# Designing a minibinder against Desulfuromonas ferritin

A single tyrosine sits among the methionines, isoleucines and phenylalanines of this largely helical site on Desulfuromonas ferritin. The binder is a three-helix protein of 77 residues. All structures and binding outcomes here are computed, and none has been tested by experiment.

Target sequence: MNVFDFAIDLERSGRQFFQKLAEKSEHEGVRTIFAMMAEDEQELLEKFQAMRVSTQASTMEDSWALEYAKNVFQEGLNEYEALQIDNSLEAYNYVMKVEKDIYSLYLKAAERETNGDVKGLLLKIAEEERRELDNIRRVYDFVNAPNEFLAWGEFSNLGEFYNFGRDEG

Starting binder: SLEEIIEDLQSFYKYLLRFGRKEGLSLKTVKAMLYKVVLEEMDKIGKSREEAREIFKQVKEEVKEELKKKKKKGDDD

In silico complex, binder last:
């Protein structure tokens, strides 16, 4: 299958997965996190669609990757049901685990490819997923580290940045 | 590379803007969160605080312009 068609299908499945989790979640904060993740998967999907249009098609081996991707989301759903997540920190930890699994899948697909062009495209796709994972991790660090947030307040000896909220828009 | 780091920071700012809207954070808080990350990333590559401040301004302006273009195209429909 085309490398970008694989990535697009995987991200579509991820969007649907997070949409389902948002619908199942009774806690407002948890629902919001999953809704954000669905939006992020949609943005990645659209980015990969644009890359597909601008990139010559390349065929990858797909039998193991498709089955593995299906298992990532099915196992993720089973774990979600078992964990009974009811707070934002647990939701972030769970989301990061799922995103790490997706990132690892792209890296494993690249490592198994013998075609250098296909491998290079899979590494490009993996890099976009790493960026998504890093975004989530940085927000998690703000939410999880109250002491670091307090240190940030003391770090704001950069008083000149205190006025950034004055922009009318 | 610096260019790749700027792209990462732009992606992060767009993420923060969505996060802030859904969590009810002020734009001031979102910008402060971005600035902390810009300082950390610039420090890792040996950039001065002044250089980090310039990158911070650049990231905000480029994302602001990108989002304005998307909104304008959406209004044509």
């Amino acid at each position: 299958m085309n490398v970008f068609d694989f990535a697009i299908d995987l991200e579509r499945s991820g969007r649907q997965f997070f949409q389902k989790l948002a619908e199942k979640s009774e806690h407002e904060g948890v629902r919001t996190i999953f809704a954000m993740m669905a939006e992020d998967e949609q943005e990645l999907l659209e980015k990969f669609q644009a890359m597909r249009v601008s990139t010559q098609a390349s065929t990858m081996e797909d039998s193991w990757a498709l089955e593995y991707a299906k298992n990532v989301f099915q196992e993720g759903l089973n774990e979600y049901e078992a964990l009974q997540i009811d707070n934002s920190l647990e939701a972030y930890n769970y989301v990061m685990k799922v995103e790490k699994d997706i990132y690892s899948l792209y890296l494993k697909a690249a490592e198994r490819e013998t075609n250098g062009d296909v491998k290079g495209l899979l590494l490009k796709i993996a890099e976009e997923e790493r960026r998504e994972l890093d975004n989530i991790r940085r927000v998690y660090d703000f939410v999880n580290a109250p002491n670091e947030f307090l240190a940030w307040g003391e770090f704001s000896n950069l008083g000149e940045f205190y006025n950034f909220g004055r922009d009318e828009g | 590379s610096l260019e790749e780091i700027i792209e990462d920071l732009q992606s992060f700012y767009k993420y923060l803007l969505r996060f802030g809207r859904k969590e009810g954070l002020s734009l001031k808080t979102v910008k402060a969160m971005l600035y902390k990350v810009v300082l950390e990333e610039m420090d890792k590559i040996g950039k001065s605080r002044e250089e980090a401040r310039e990158i911070f301004k650049q990231v905000k302006e480029e994302v602001k312009e990108e989002l304005k273009k998307k909104k304008k195209k959406g209004d044509d429909d």

Replacements are always in the binder. Each variant is built on, and compared with, the incumbent: the best design so far.

## Variant 1

Problem: What does Y15S+V37E+K60F do?

Solution: Predicted binding is reduced. Binder Tyr15 lies against target Met36, Asp40, Asn135, Ile136 and Val139, whereas serine reaches only Asn135. Binder Glu37 gives up most of valine's packing on target Arg138 and Phe142. These losses probably outweigh binder Phe60 settling on target Phe164.

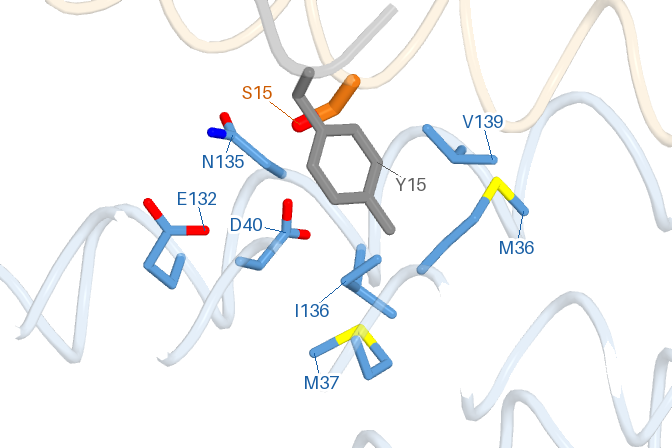
Y15S near target Met36, Asp40 and Asn135, with the old side chain gray, the new one orange and target residues blue. The close-ups each come from a single predicted structure, whose polar contacts are dashed; only those that persist from model to model count as bonds in the text.

## Variant 2

Problem: How does S11H+V37A fare?

Solution: It is computed to be strongly unfavorable. Binder position 11 trades target Arg131 and a hydrogen bond to Asn135 for Glu132, while the smaller Ala37 no longer reaches target Phe142. The binder shifts, breaking salt bridges to target Arg130 and Arg131.

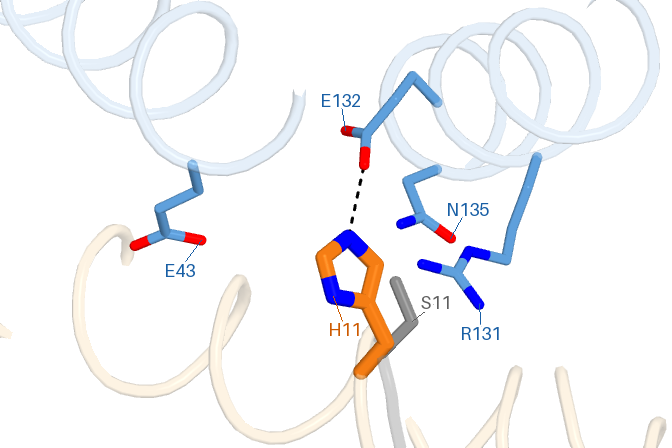
S11H beside target Arg131, Glu132 and Asn135.

## Variant 3

Problem: What follows from F19I+M33R?

Solution: The predicted effect is sharply negative, and no reliable binding arrangement emerges. In the incumbent, binder Phe19 rests on target Met36 and Val139, and binder Met33 on target Phe142. A charge may suit that oily surface poorly, but neither replacement is tested alone.

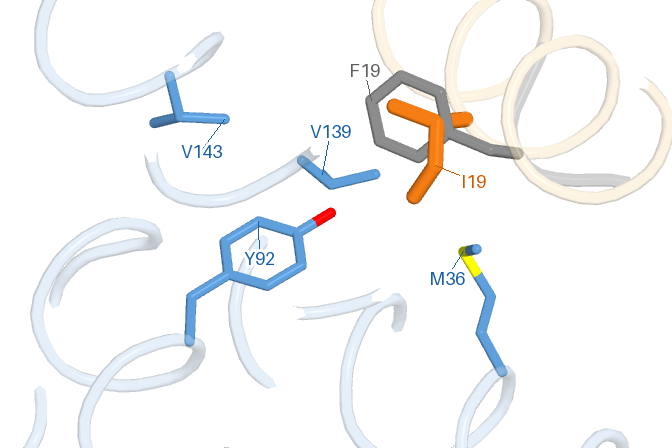
F19I with target Met36, Tyr92, Val139 and Val143.

## Variant 4

Problem: How does Y15H+Y35W compare?

Solution: Predicted binding is improved, and this becomes the incumbent. Binder His15 touches less than tyrosine does, but keeps target Met36 and Asn135 and adds a hydrogen bond to Asp40. Binder position 35 leaves target Phe161 for Trp152 and Glu154, hydrogen bonding to the latter. Both new rings combine packing with a polar contact, so either could be responsible.

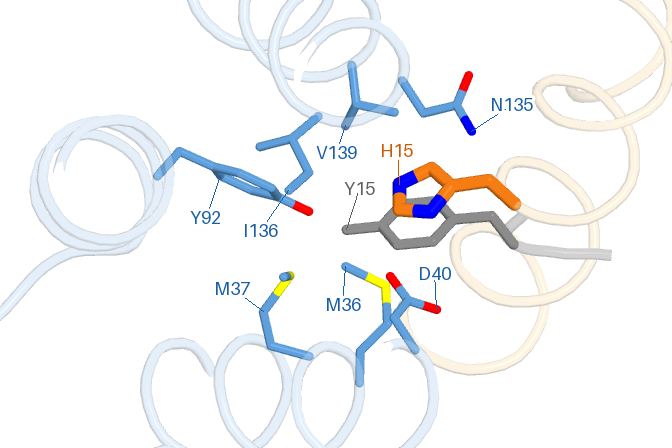
Y15H among target Met36, Asp40 and Asn135.

## Variant 5

Problem: What is the effect of T29E+A32I?

Solution: It is predicted to diminish binding greatly. Binder position 29 loses its hydrogen bond to target Glu160 and meets Phe149, while binder position 32 moves from target Phe155 to Phe149 and Trp152. Isoleucine's bulk may drive the accompanying shift, which costs salt bridges to target Arg131 and Glu39.

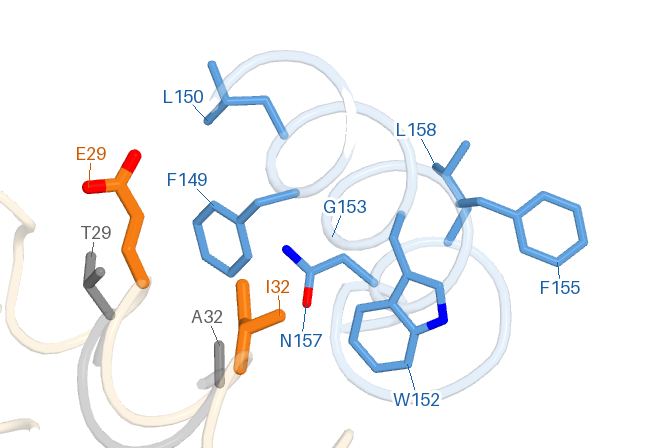
T29E+A32I near target Phe149, Trp152 and Phe155.

## Variant 6

Problem: What happens with S11E+R18H+K36R?

Solution: Predicted binding is much reduced. Binder Glu11 puts a negative charge near target Asp40 and Glu132. Binder His18 packs on target Thr32 and Met36, without arginine's salt bridges to Glu39, Asp40 and Glu43. Binder position 36 loses target Phe142. Poorer charge matching is a plausible cause.

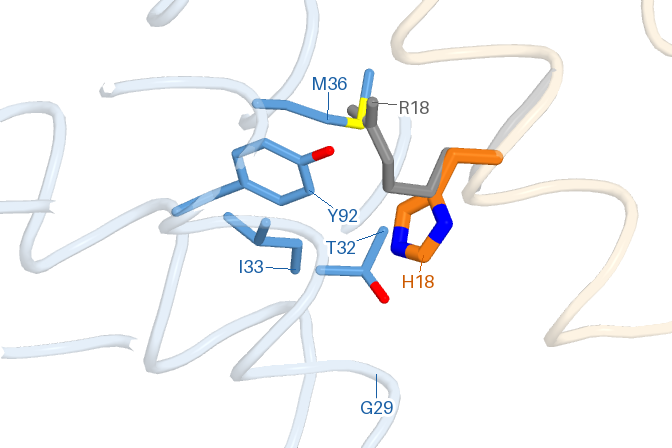
R18H near target Thr32 and Met36, with the old binder laid onto the new pose.

## Variant 7

Problem: Where does L16W+W35Y+E41R lead?

Solution: It is computed to be highly unfavorable, with no dependable placement of the binder. Binder Leu16 only grazes target Val139, and tryptophan may not fit there. The variant also removes binder Trp35, which hydrogen bonds to target Glu154, and reverses the charge of Glu41, a partner of target Arg138.

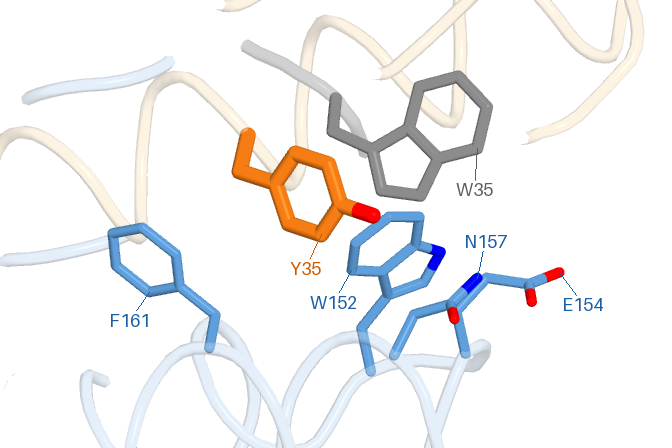
W35Y with target Trp152, Glu154 and Phe161.

## Variant 8

Problem: What does F19L+K22L+T29E do?

Solution: The predicted effect is positive, giving a new incumbent that carries these replacements plus Y15H+Y35W. As the binder shifts, its position 19 leaves target Met36, Val139 and Phe164, keeps Tyr92 and Val143, and gains Ile33, Ser88 and Leu89. Binder Leu22 exchanges lysine's salt bridge to target Glu39 for wider packing across Gly29, Thr32, Ile33 and Ser88.

Binder Glu29 loses threonine's hydrogen bond and finds no lasting partner. The leucines, whose compact nonpolar side chains suit this patch, are therefore the likelier contributors, though neither is isolated.

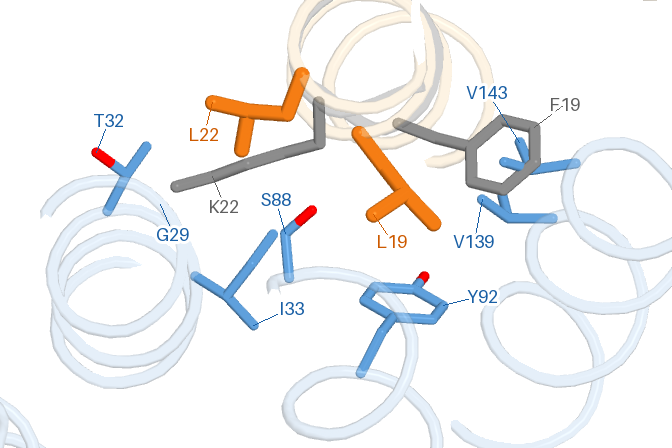
F19L+K22L near target Ile33, Ser88 and Tyr92, with the old binder laid onto the new pose.

## Variant 9

Problem: How does A32I+L34N+K36F fare?

Solution: Predicted binding is greatly reduced. Binder position 32 stays on target Phe161, Phe36 adds target Trp152 to lysine's contact with Phe142, and position 34 has no stable target partner before or after. These contacts do not explain the drop, although the binder does shift.

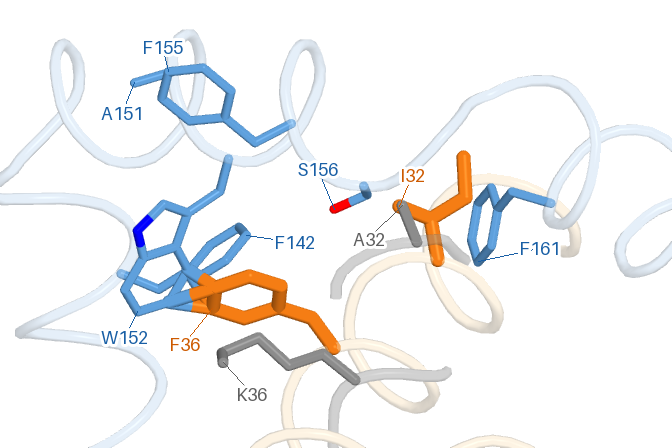
A32I+K36F near target Phe142, Trp152 and Phe161.

## Variant 10

Problem: What follows from H15Y+E29T+R53E?

Solution: The predicted effect is strongly negative. In the incumbent, binder His15 now hydrogen bonds to both target Asp40 and Tyr92, and tyrosine swaps Tyr92 for Glu132. Binder Thr29 just brushes target Phe149. Binder Glu53 loses arginine's packing on target Phe164 and its salt bridge to Glu160, and binder Arg49 loses Glu160 too. Either region could account for the decline.

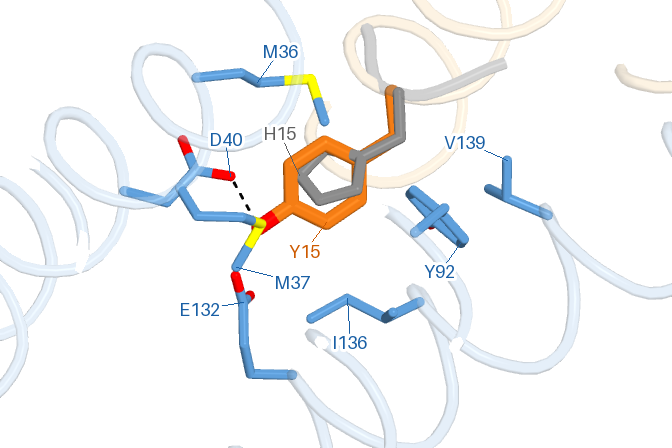
H15Y among target Asp40, Tyr92 and Glu132.

## Variant 11

Problem: How does E4R+R18V compare?

Solution: It is predicted to diminish binding markedly. Binder Glu4 pairs with target Arg131 but lies near Glu128, so arginine simply swaps which neighbor attracts and which repels. Binder Val18 keeps arginine's contact with target Met36, yet nearby His15 loses packing on target Met37 and Asp40, which may matter more.

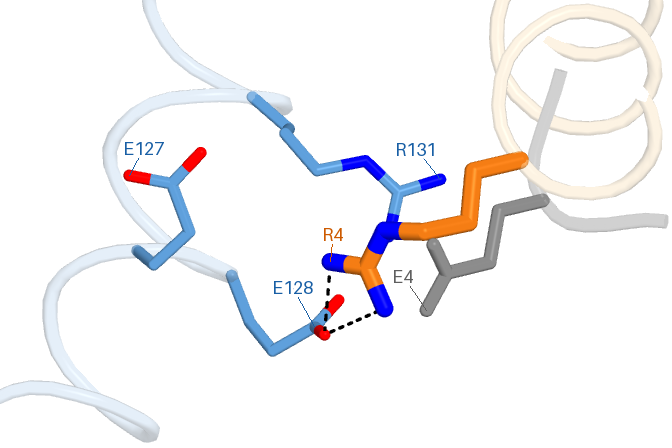
E4R beside target Glu128 and Arg131.

## Variant 12

Problem: What is the effect of H15E+A32I+F56R?

Solution: It is computed to be very unfavorable. Binder Glu15 loses histidine's packing and hydrogen bonds and faces target Asp40, a like charge that probably repels it. Binder position 56 lets go of target Phe164, while Ile32 adds target Phe149 to Phe161.

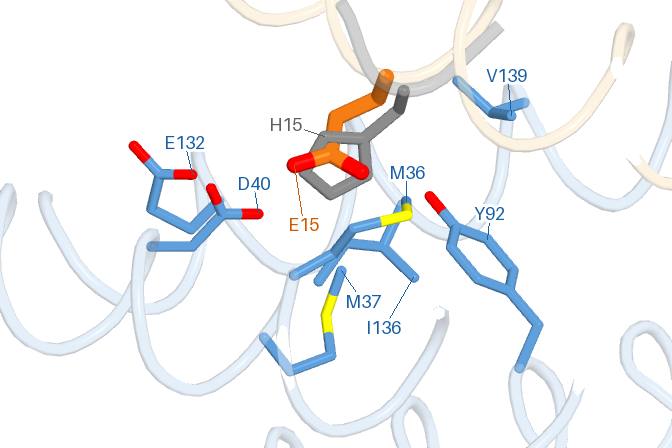
H15E near target Met36, Asp40 and Tyr92.

## Variant 13

Problem: What happens with L16V+F56Y+K70N?

Solution: Predicted binding is substantially reduced. Binder Val16 packs on target Phe142, which leucine only skims. However, binder position 56 loses target Phe164, and position 70 loses its salt bridge to target Glu39. These helix 3 contacts may help hold the binder in place.

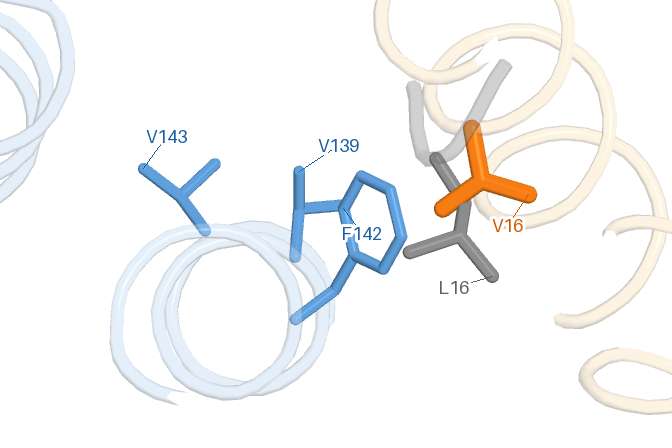
L16V with target Val139, Phe142 and Val143.

## Variant 14

Problem: Where does H15Y+L19F+E29V lead?

Solution: The predicted effect is heavily negative. Binder Tyr15 lacks histidine's hydrogen bonds, and Phe19 returns to target Met36 and Val139, leaving Ile33, Ser88, Leu89 and Val143. Binder Val29 has only a glancing contact with target Phe149. The larger residues at 15 and 19 appear to push helix 1 back toward its starting position.

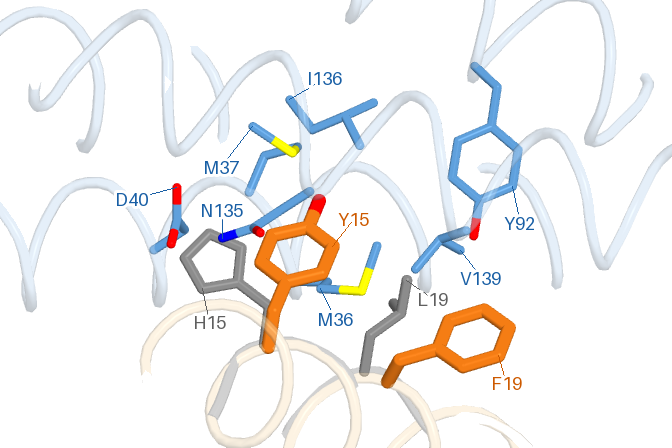
H15Y+L19F near target Met36, Asp40 and Tyr92, with the old binder laid onto the new pose.

## Variant 15

Problem: What does L16F+L25W+W35S do?

Solution: It is predicted to diminish binding considerably. Binder Phe16 packs more firmly on target Val139 and Phe142, and loop position 25 trades target Pro146 for Phe142. Binder Phe12 loses that same ring, perhaps through crowding. Serine at 35 is also too small to reproduce tryptophan's packing, which in this incumbent is on target Glu160 and Phe164.

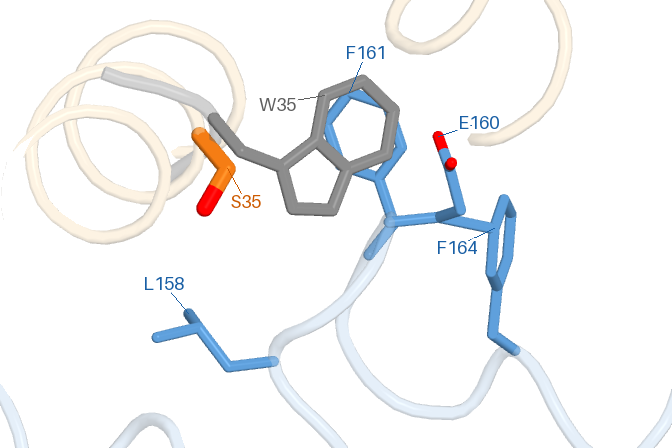
W35S near target Glu160, Phe161 and Phe164.

## Variant 16

Problem: How does L19K+L25V+R53Y fare?

Solution: It is computed to be severely unfavorable, and the binder's placement is uncertain. Lysine brings a charge to a position surrounded by target Ile33, Leu89, Tyr92 and Val143, a likely penalty. The other replacements alter the binder residues facing target Pro146 and Glu160, so the cause may be shared.

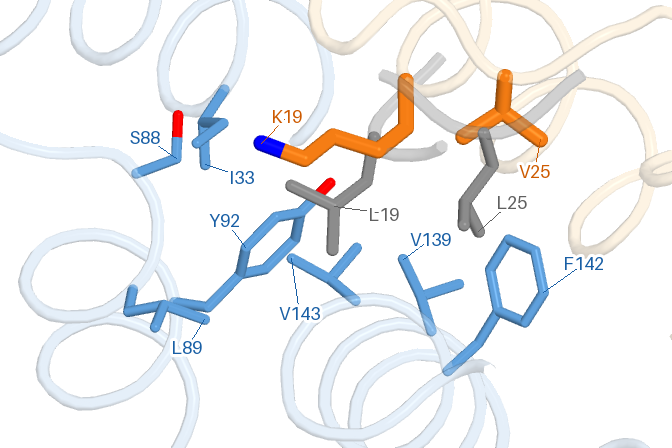
L19K+L25V with target Ile33, Leu89, Tyr92 and Val143.

## Variant 17

Problem: What follows from R18V+S26T?

Solution: Predicted binding is far reduced. Binder Val18 keeps target Met36 and adds Thr32, while neither residue at loop position 26 holds a target contact. As in variant 11, binder His15 loses packing on target Met37 and Asp40, suggesting that Arg18 helps seat it.

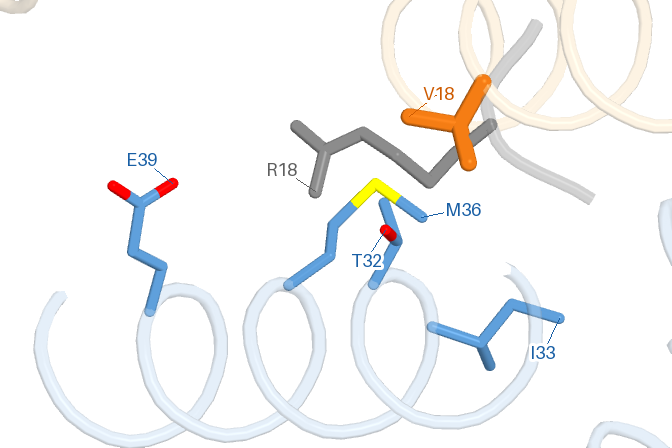
R18V beside target Thr32, Met36 and Glu39.

## Variant 18

Problem: How does E4S+L16Q compare?

Solution: The predicted effect is strongly negative. Binder Ser4 keeps the backbone hydrogen bond to target Arg131 but loses the salt bridge and packing. Binder Gln16 hydrogen bonds to the backbone of target Val139, yet His15 loses target Met37 and Ile136. Relieving the repulsion from target Glu128 apparently does not compensate.

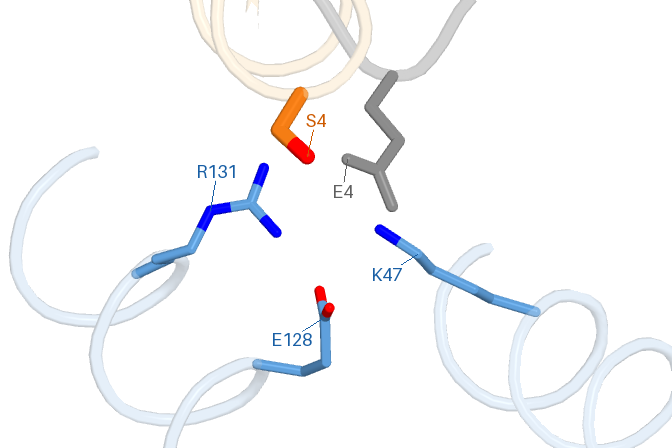
E4S near target Lys47, Glu128 and Arg131.

## The best design

Variant 8 is the best overall. It carries Y15H+F19L+K22L+T29E+Y35W, and its predicted binding is greatly improved over the start, with a confidently modelled interface.

Final binder: SLEEIIEDLQSFYKHLLRLGRLEGLSLKEVKAMLWKVVLEEMDKIGKSREEAREIFKQVKEEVKEELKKKKKKGDDD

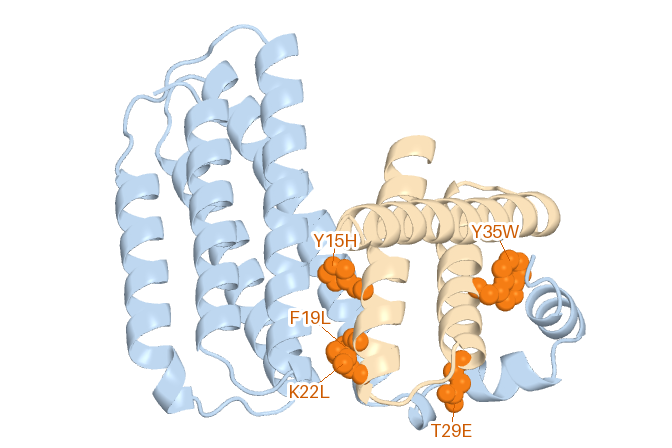
The whole final complex, with the target pale blue, the binder pale orange and side chains that differ from the start as orange spheres.

## What this target wants

Every variant combines replacements, so these preferences are inferences. On binder helix 1, the predictions favor histidine at 15, bridging target Asp40 and Tyr92, with Arg18 close by. They favor leucines at 19 and 22 against the patch around target Ile33, Ser88 and Leu89.

Further along the binder, they favor nonpolar Leu25, Met33 and Val37 over the surface around target Phe142 and Pro146, a small Ala32 against Phe161, and aromatic Trp35 and Phe56 against Phe164. Complementary charges line the edges: binder Glu4, Glu7 and Asp8 for target Arg131, Glu41 for Arg138, Arg49 and Arg53 for Glu160, and Lys70 for Glu39.

The predictions argue against acids facing target Asp40 or Glu160, charges at binder positions 19 and 33, and isoleucine at 32. Binder Leu16 also looks worth keeping despite its light contact, since every variant that replaces it has much weaker predicted binding.